The target was a bacterial Fe-S metabolism associated domain-containing protein, possibly a single domain of it: MSNIPQKLSEFLETLSMFSDESQRINLLISYADKFKAVTEEIAQRPYSDENKVPFCESGAYVWVKKNTDGTLKFYFAVENPQGISAKALAAILDKTLSGEKPEAVFNLPDDLVYKIFGQGLSMGKNMGLTGMMQMIQRKSKALSM

The starting design was a 63-residue minibinder: GWKLEAFDFFFKSKNEVNVYVKLVKEKDGKEKKKTIVLHLPLDNSKSDKELTKIILEIIEKIL

Backbone model:
């Protein structure tokens, strides 16, 4: 149906209204400030490598759980201080995709990281953040079966 | 004093990076936080590891 769930579409529309890159980054930082790491009820240390985002210097981890009604809930950890962008993405994904069905998540377009963060990402940051998106999509697809 | 809580960097152009630095300190049992922005003449030919090392050294000198 729609390629982008309503909450995510509304976030992207709001983000697109900023003409200044610094304003966009400040909005992203506000999401990073609201980031909440996975609780011990969901995952205990040491975290499994199967949840670790590859090539991410922020030290990011992802978990996806399926609710009884078939919707998803997303959880994250970000362990390194170079992690504002990873925390921002995690908080955005939880706010806009938790409660969605798996199909809405694994069908997301492949340009979301660019749409959220713009041209200013280094290649390494682009790789790591894209890896987080891909991991969410793979885990969501696995839960759709 | 102020301690580094988190940071990240974004290129404004091929040879200019903006570093967003989150700082925290505890006063009277409460956390105080602020964000500063550093504008550095670093280019995108450097790896993230190299950029991180340079940026951390600069942050430590400011603190």
């Amino acid at each position: 149906m729609s390629n982008i769930p309503q909450k995510l579409s509304e976030f992207l529309e709001t983000l697109s209204m900023f003409s200044d890159e610094s304003q966009r980054i400040n909005l992203l930082i506000s999401y990073a400030d609201k980031f909440k790491a996975v609780t011990e009820e969901i995952a205990q240390r040491p975290y499994s490598d199967e949840n670790k985002v590859p090539f991410c210097e922020s030290g990011a981890y992802v978990w996806v759980k399926k609710n009884t009604d078939g919707t998803l809930k997303f959880y994250f950890a970000v362990e390194n201080p170079q992690g504002i962008s990873a925390k921002a993405l995690a908080a955005i994904l939880d706010k806009t995709l938790s409660g969605e069905k798996p199909e809405a998540v694994f069908n997301l377009p492949d340009d979301l990281v660019y749409k959220i963060f713009g041209q200013g990402l280094s290649m390494g940051k682009n790789m790591g953040l894209t890896g987080m998106m891909q991991m969410i999509q793979r885990k969501s697809k696995a839960l759709s079966m | 004093g102020w301690k580094l809580e988190a940071f990240d960097f974004f290129f404004k152009s091929k040879n200019e990076v903006n570093v967003y630095v989150k700082l925290v300190k505890e006063k009277d049992g409460k956390e105080k936080k602020k964000t500063i922005v550093l504008h550095l003449p670093l280019d995108n030919s450097k790896s993230d590891k190299e950029l991180t090392k340079i940026i951390l050294e600069i942050i430590e000198k400011i603190l």

The site combined a hydrophobic helical surface, formed by target Ile25, Ile29 and Ile84, with loops around target Pro81 and Gly120. The binder's first strand ran across it, with Phe7 and Phe11 hydrogen-bonding to the loops through their backbones. Between them, binder Asp8 met target Ser85 and Lys125. All structures and binding outcomes here came from computational prediction, and none was measured experimentally.

## Round 1: Positions 8 and 11

Asp8→Ser with Phe11→Tyr was predicted to bind far more weakly than the starting design, which remained the current lead. No reliable pose emerged. Binder Asp8 had hydrogen-bonded to the backbone of target Ile84 and Ser85 and formed a salt bridge with Lys125. A short, neutral serine probably could not sustain that network, although the substitutions were not separated.

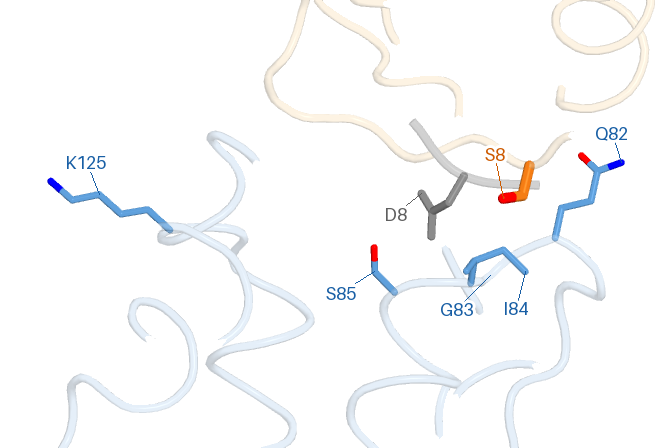
Asp8→Ser near target Ile84, Ser85 and Lys125, with the old side chain gray, the new one orange and target residues blue. In every panel, a dashed line is a polar contact in that particular model; only those that persist from model to model count as bonds in the text.

## Round 2: Position 6

Ala6→Met left predicted binding about the same and was not kept. Methionine retained alanine's contact with target Ile84 and reached Ala32 as well. Small losses elsewhere, including binder Phe7's packing against target Pro81, may have offset the gain.

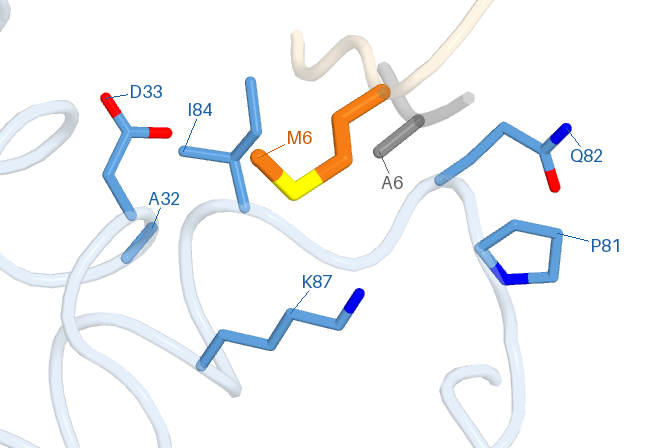
Ala6→Met near target Ala32, Asp33 and Ile84.

## Round 3: Positions 11 and 48

Phe11→Asp and Asp48→Tyr together ranked far worse, with no dependable placement on the target. Binder Phe11 had rested against target Gly120 and Ser122, while binder Asp48 had hydrogen-bonded to Ser122 and the Lys125 backbone. Trading a ring for a charge, or a compact hydrogen-bond acceptor for a bulky ring, could each have disrupted this side of the site.

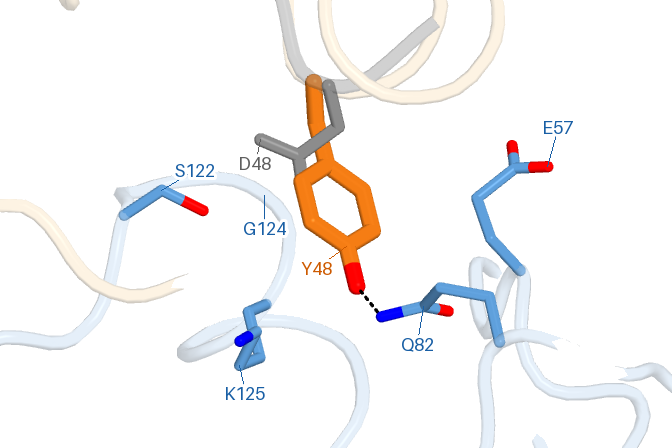
Asp48→Tyr near target Glu57, Ser122 and Lys125.

## Round 4: Positions 9 and 10

With Phe9→Leu and Phe10→Glu, the modelled interaction got much weaker and the pose became uncertain. Binder Phe9 had lain against target Ser122 and Lys125, and binder Phe10 against Ile25, Ser85 and Leu121. Burying a carboxylate among those mostly nonpolar neighbors was a likely cost, though the leucine may also have contributed.

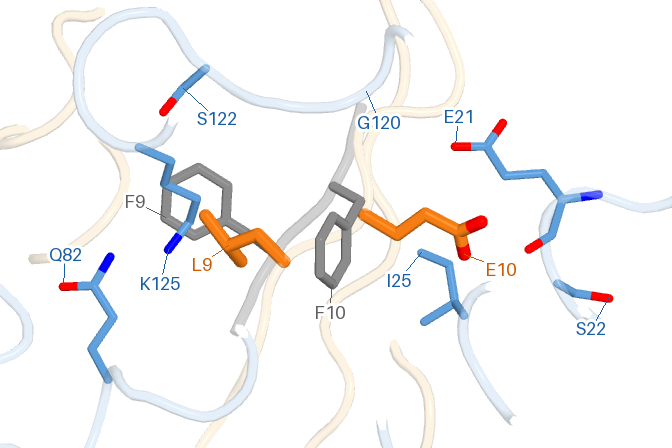
Phe10→Glu and Phe9→Leu, overlaid on the earlier design's pose, near target Ile25, Ser122 and Lys125.

## Round 5: Positions 7 and 11

Phe7→Val plus Phe11→Ala was computed to be strongly unfavorable and gave no trustworthy complex. The binder's rings had covered target Pro81 and Gln82 on one side and Gly120 and Ser122 on the other. Smaller residues can still form backbone hydrogen bonds, so the lost packing was a plausible cause.

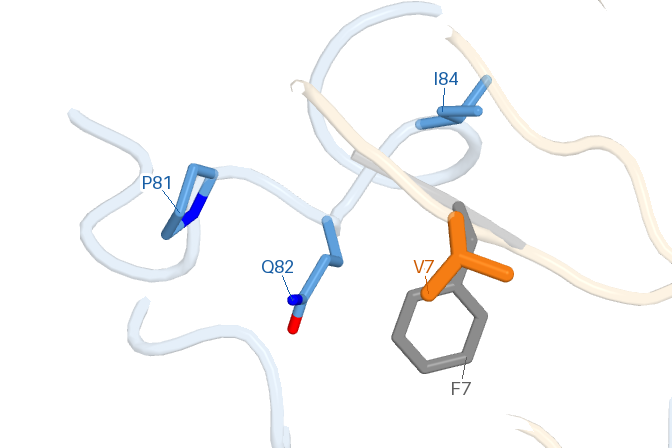
Phe7→Val near target Pro81, Gln82 and Ile84.

## Round 6: Positions 8, 9 and 48

The combination of Asp8→Phe, Phe9→Leu and Asp48→Gly was predicted to bind much more weakly. No convincing pose was found. Both binder aspartates had made polar contacts with target Lys125 and a serine, which the new side chains could not reproduce. Added hydrophobic bulk at position 8 apparently did not compensate, but no single substitution could be blamed.

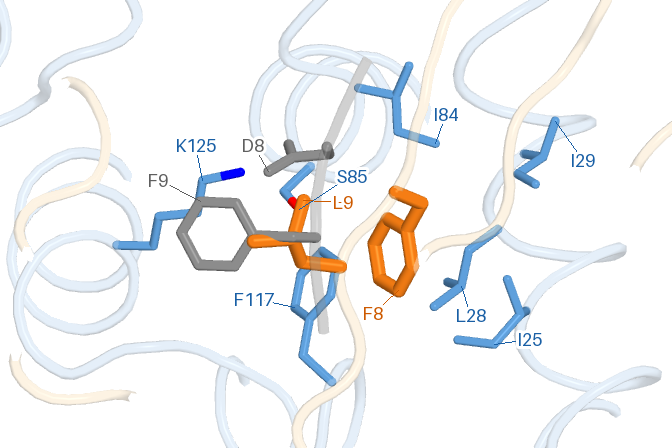
Asp8→Phe and Phe9→Leu near target Ile84, Ser85 and Lys125.

## Round 7: Positions 7 and 20

Predicted binding was far weaker for Phe7→Met with Tyr20→Leu, and the binder's position was unresolved. Binder Tyr20, on the second strand, had covered target Ile25 and Ile29, while binder Phe7 had lain against Pro81. Both replacements were hydrophobic, suggesting that aromatic shape or reach mattered at one or both positions.

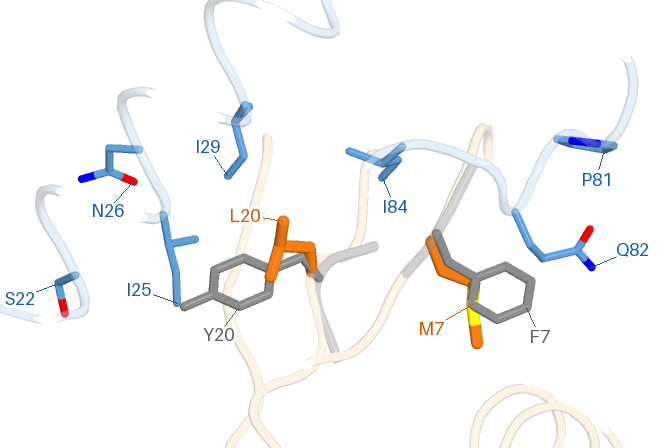
Tyr20→Leu and Phe7→Met near target Ile25, Ile29 and Pro81.

## Round 8: Position 5

Glu5→Ala ranked worse than the current lead. Either side chain only grazed target Pro81, yet binder Phe7 lost its packing there and its backbone hydrogen bonds to target Pro81 and Gly83. The effect seemed indirect, perhaps because alanine is less suited to holding a strand in shape.

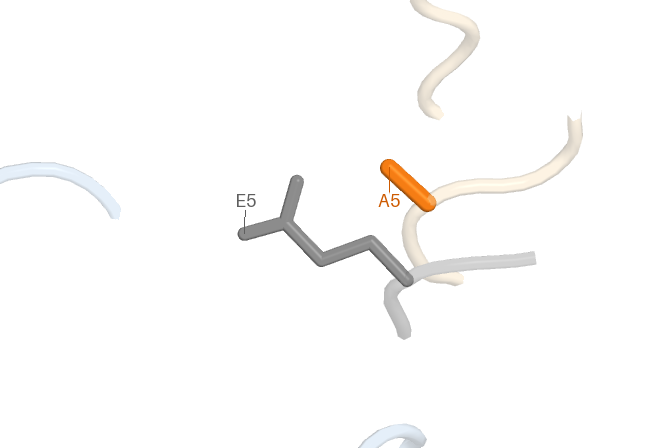
Glu5→Ala, with no target residue close enough to be drawn.

## Round 9: Position 11

Phe11→Val made no appreciable difference to the ranking and was not adopted. Valine kept the backbone hydrogen bond to target Gly120 and the contact with Ser122, while binder Phe10 took over the packing against Gly120. A ring was therefore dispensable here in the model.

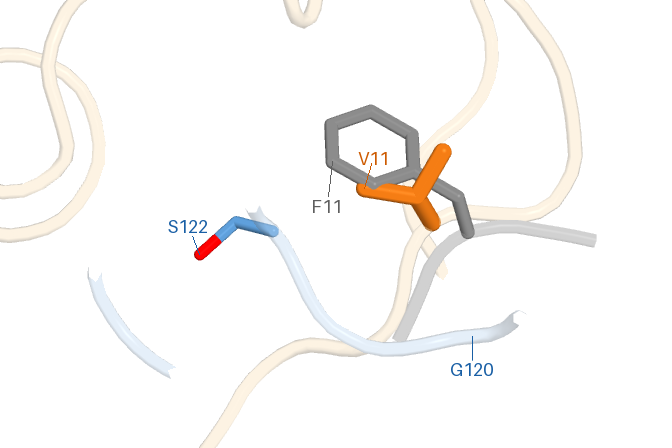
Phe11→Val near target Gly120 and Ser122.

## Round 10: Position 35

Thr35→Ile was predicted to bind more tightly and became the current lead. Threonine, on the binder's third strand, had made no lasting contact, whereas isoleucine reached target Ile29. It kept the β-branching that suits a strand and probably helped by extending the nonpolar surface over the target helix.

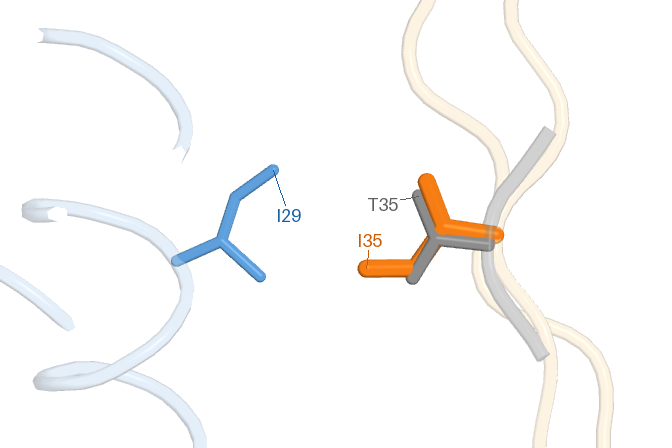
Thr35→Ile beside target Ile29.

## Round 11: Positions 6, 10 and 11

Ala6→Tyr, Phe10→Ala and Phe11→Tyr ranked far below the current lead, without a credible bound arrangement. Alanine could hardly fill the space binder Phe10 had occupied against target Ile25 and Leu121. Tyrosine at position 6 may also have crowded target Ile84, and the contributions could not be untangled.

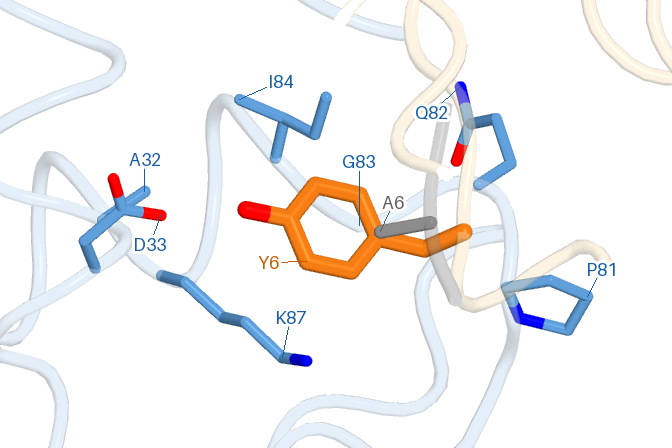
Ala6→Tyr, overlaid on the earlier design's pose, near target Ala32, Ile84 and Lys87.

## Round 12: Positions 6, 11 and 18

The modelled interaction became much weaker with Ala6→Leu, Phe11→Asn and Asn18→Tyr. Binder Leu6 touched target Pro81 and Lys87 in addition to Ile84. Binder Asn11 kept the backbone bond to target Gly120 but lost Ser122, and position 18 still only brushed target Glu21. Binder Phe9 lost contact with target Gln82 and Lys125, suggesting that the strand had shifted.

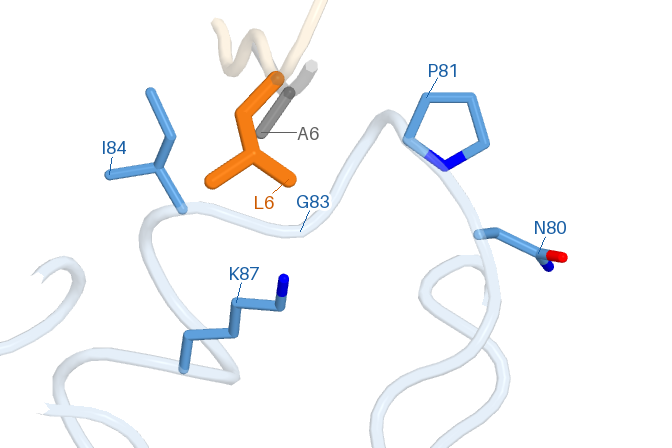
Ala6→Leu near target Pro81, Ile84 and Lys87.

## Round 13: Position 6

Ala6→Ile alone was computed to be strongly unfavorable. Isoleucine added contacts with target Gln82 and Lys87, but binder Phe9 left Gln82. Binder Glu5 and Asp48 also came near the like charges of target Asp33 and Glu57. These changes did not fully explain so large a drop, though a branched side chain may have fitted poorly beside target Ile84 where flexible methionine had been tolerated.

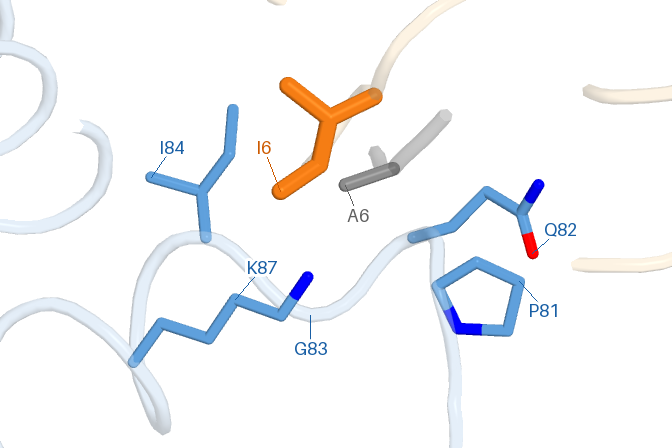
Ala6→Ile near target Gln82, Ile84 and Lys87.

## Round 14: Positions 6 and 11

Ala6→Met with Phe11→Tyr gave stronger predicted binding, and both joined Ile35 in the current lead. Binder Met6 extended from target Ile84 to Ala32 and Asp33. Binder Tyr11 kept the backbone bond and lay against both target Gly120 and Ser122. Methionine alone had been neutral in an earlier background and tyrosine was never tested alone, so the gain could only be assigned to the pair.

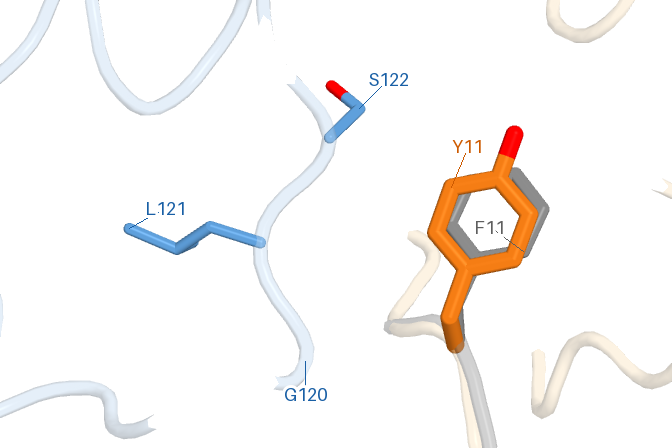
Phe11→Tyr near target Gly120, Leu121 and Ser122.

## Round 15: Positions 6 and 48

Met6→Tyr and Asp48→Glu were predicted to bind far more weakly, and neither was kept. Binder Tyr6 hydrogen-bonded to target Asp33 but gave up methionine's packing against Ala32 and Asp33. The longer binder Glu48 still bonded to target Ser122, but lost the Lys125 backbone and approached Glu57. Poorer fit at either position could have been responsible.

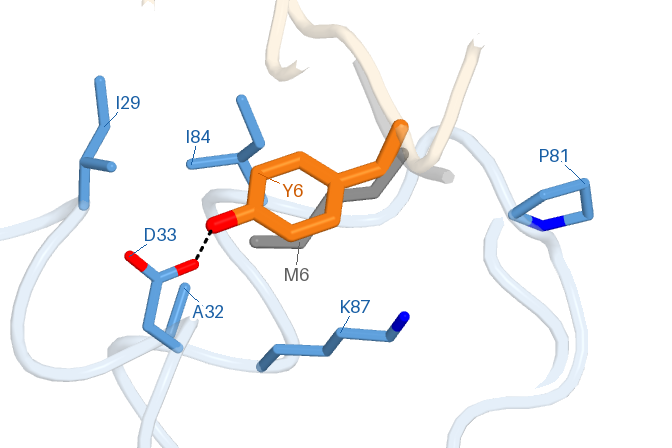
Met6→Tyr near target Ala32, Asp33 and Ile84.

## Round 16: Positions 5, 43 and 46

Glu5→Asp, Asp43→Lys and Lys46→Leu ranked better and were carried forward together. Binder position 5 stayed near the like charge of target Asp33, and loop positions 43 and 46 made no persistent target contact before or after. Elsewhere, binder Lys33 gained a salt bridge to target Asp33, binder Leu4 met target Pro81, and binder Phe10 regained target Ser85. Binder Ile35 lost target Ile29, and binder Phe9 lost target Ser122. The benefit was probably indirect, and the contacts did not reveal which substitution produced it.

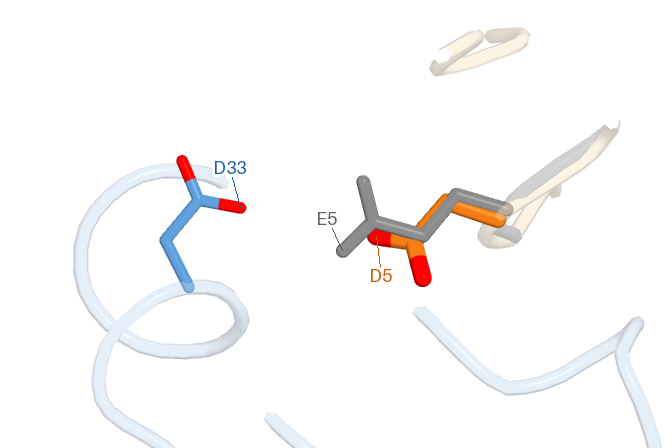
Glu5→Asp near target Asp33.

## What the predictions favor

The best design came from round 16, ranked far better than the start and had a confidently predicted interface. It carried Glu5→Asp, Ala6→Met, Phe11→Tyr, Thr35→Ile, Asp43→Lys and Lys46→Leu: GWKLDMFDFFYKSKNEVNVYVKLVKEKDGKEKKKIIVLHLPLKNSLSDKELTKIILEIIEKIL

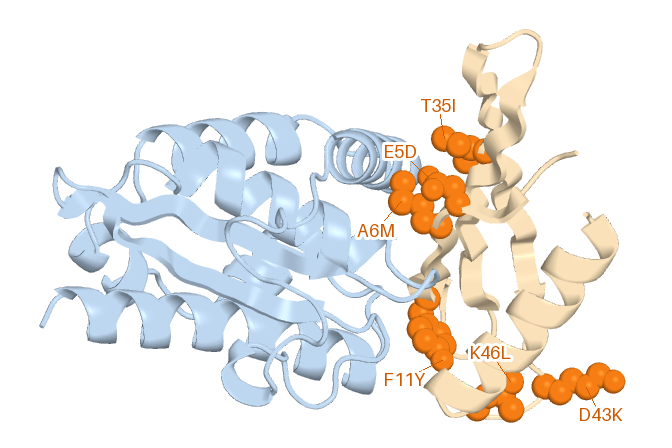
The final complex, with the target pale blue, the binder pale orange and side chains that differ from the start as orange spheres.

The predictions favored a binder strand held by backbone hydrogen bonds from position 7 to the target's Pro81–Ile84 segment and from position 11 to target Gly120. Aromatics at binder positions 7, 9, 10 and 20 supplied the packing, with the last two covering the hydrophobic patch around target Ile25. Binder Asp8 engaged target Ser85 and Lys125, and binder Asp48 engaged Ser122 and the Lys125 backbone. Every variant that altered these aromatics or aspartates ranked far worse, though each carried several substitutions, so individual requirements remained inferences.

Around that core, the model favored alanine or methionine at binder position 6 and accepted phenylalanine, tyrosine or valine at 11. Isoleucine at 35 was computed to be favorable, although its contact with target Ile29 did not persist. Binder lysines at 22 and 33 complemented target Asp33. The clearest substitutions to avoid were isoleucine at 6 and alanine at 5. On less direct evidence, the predictions also disfavored leucine or tyrosine at 6, a small or charged residue at 10, and a longer acid at 48.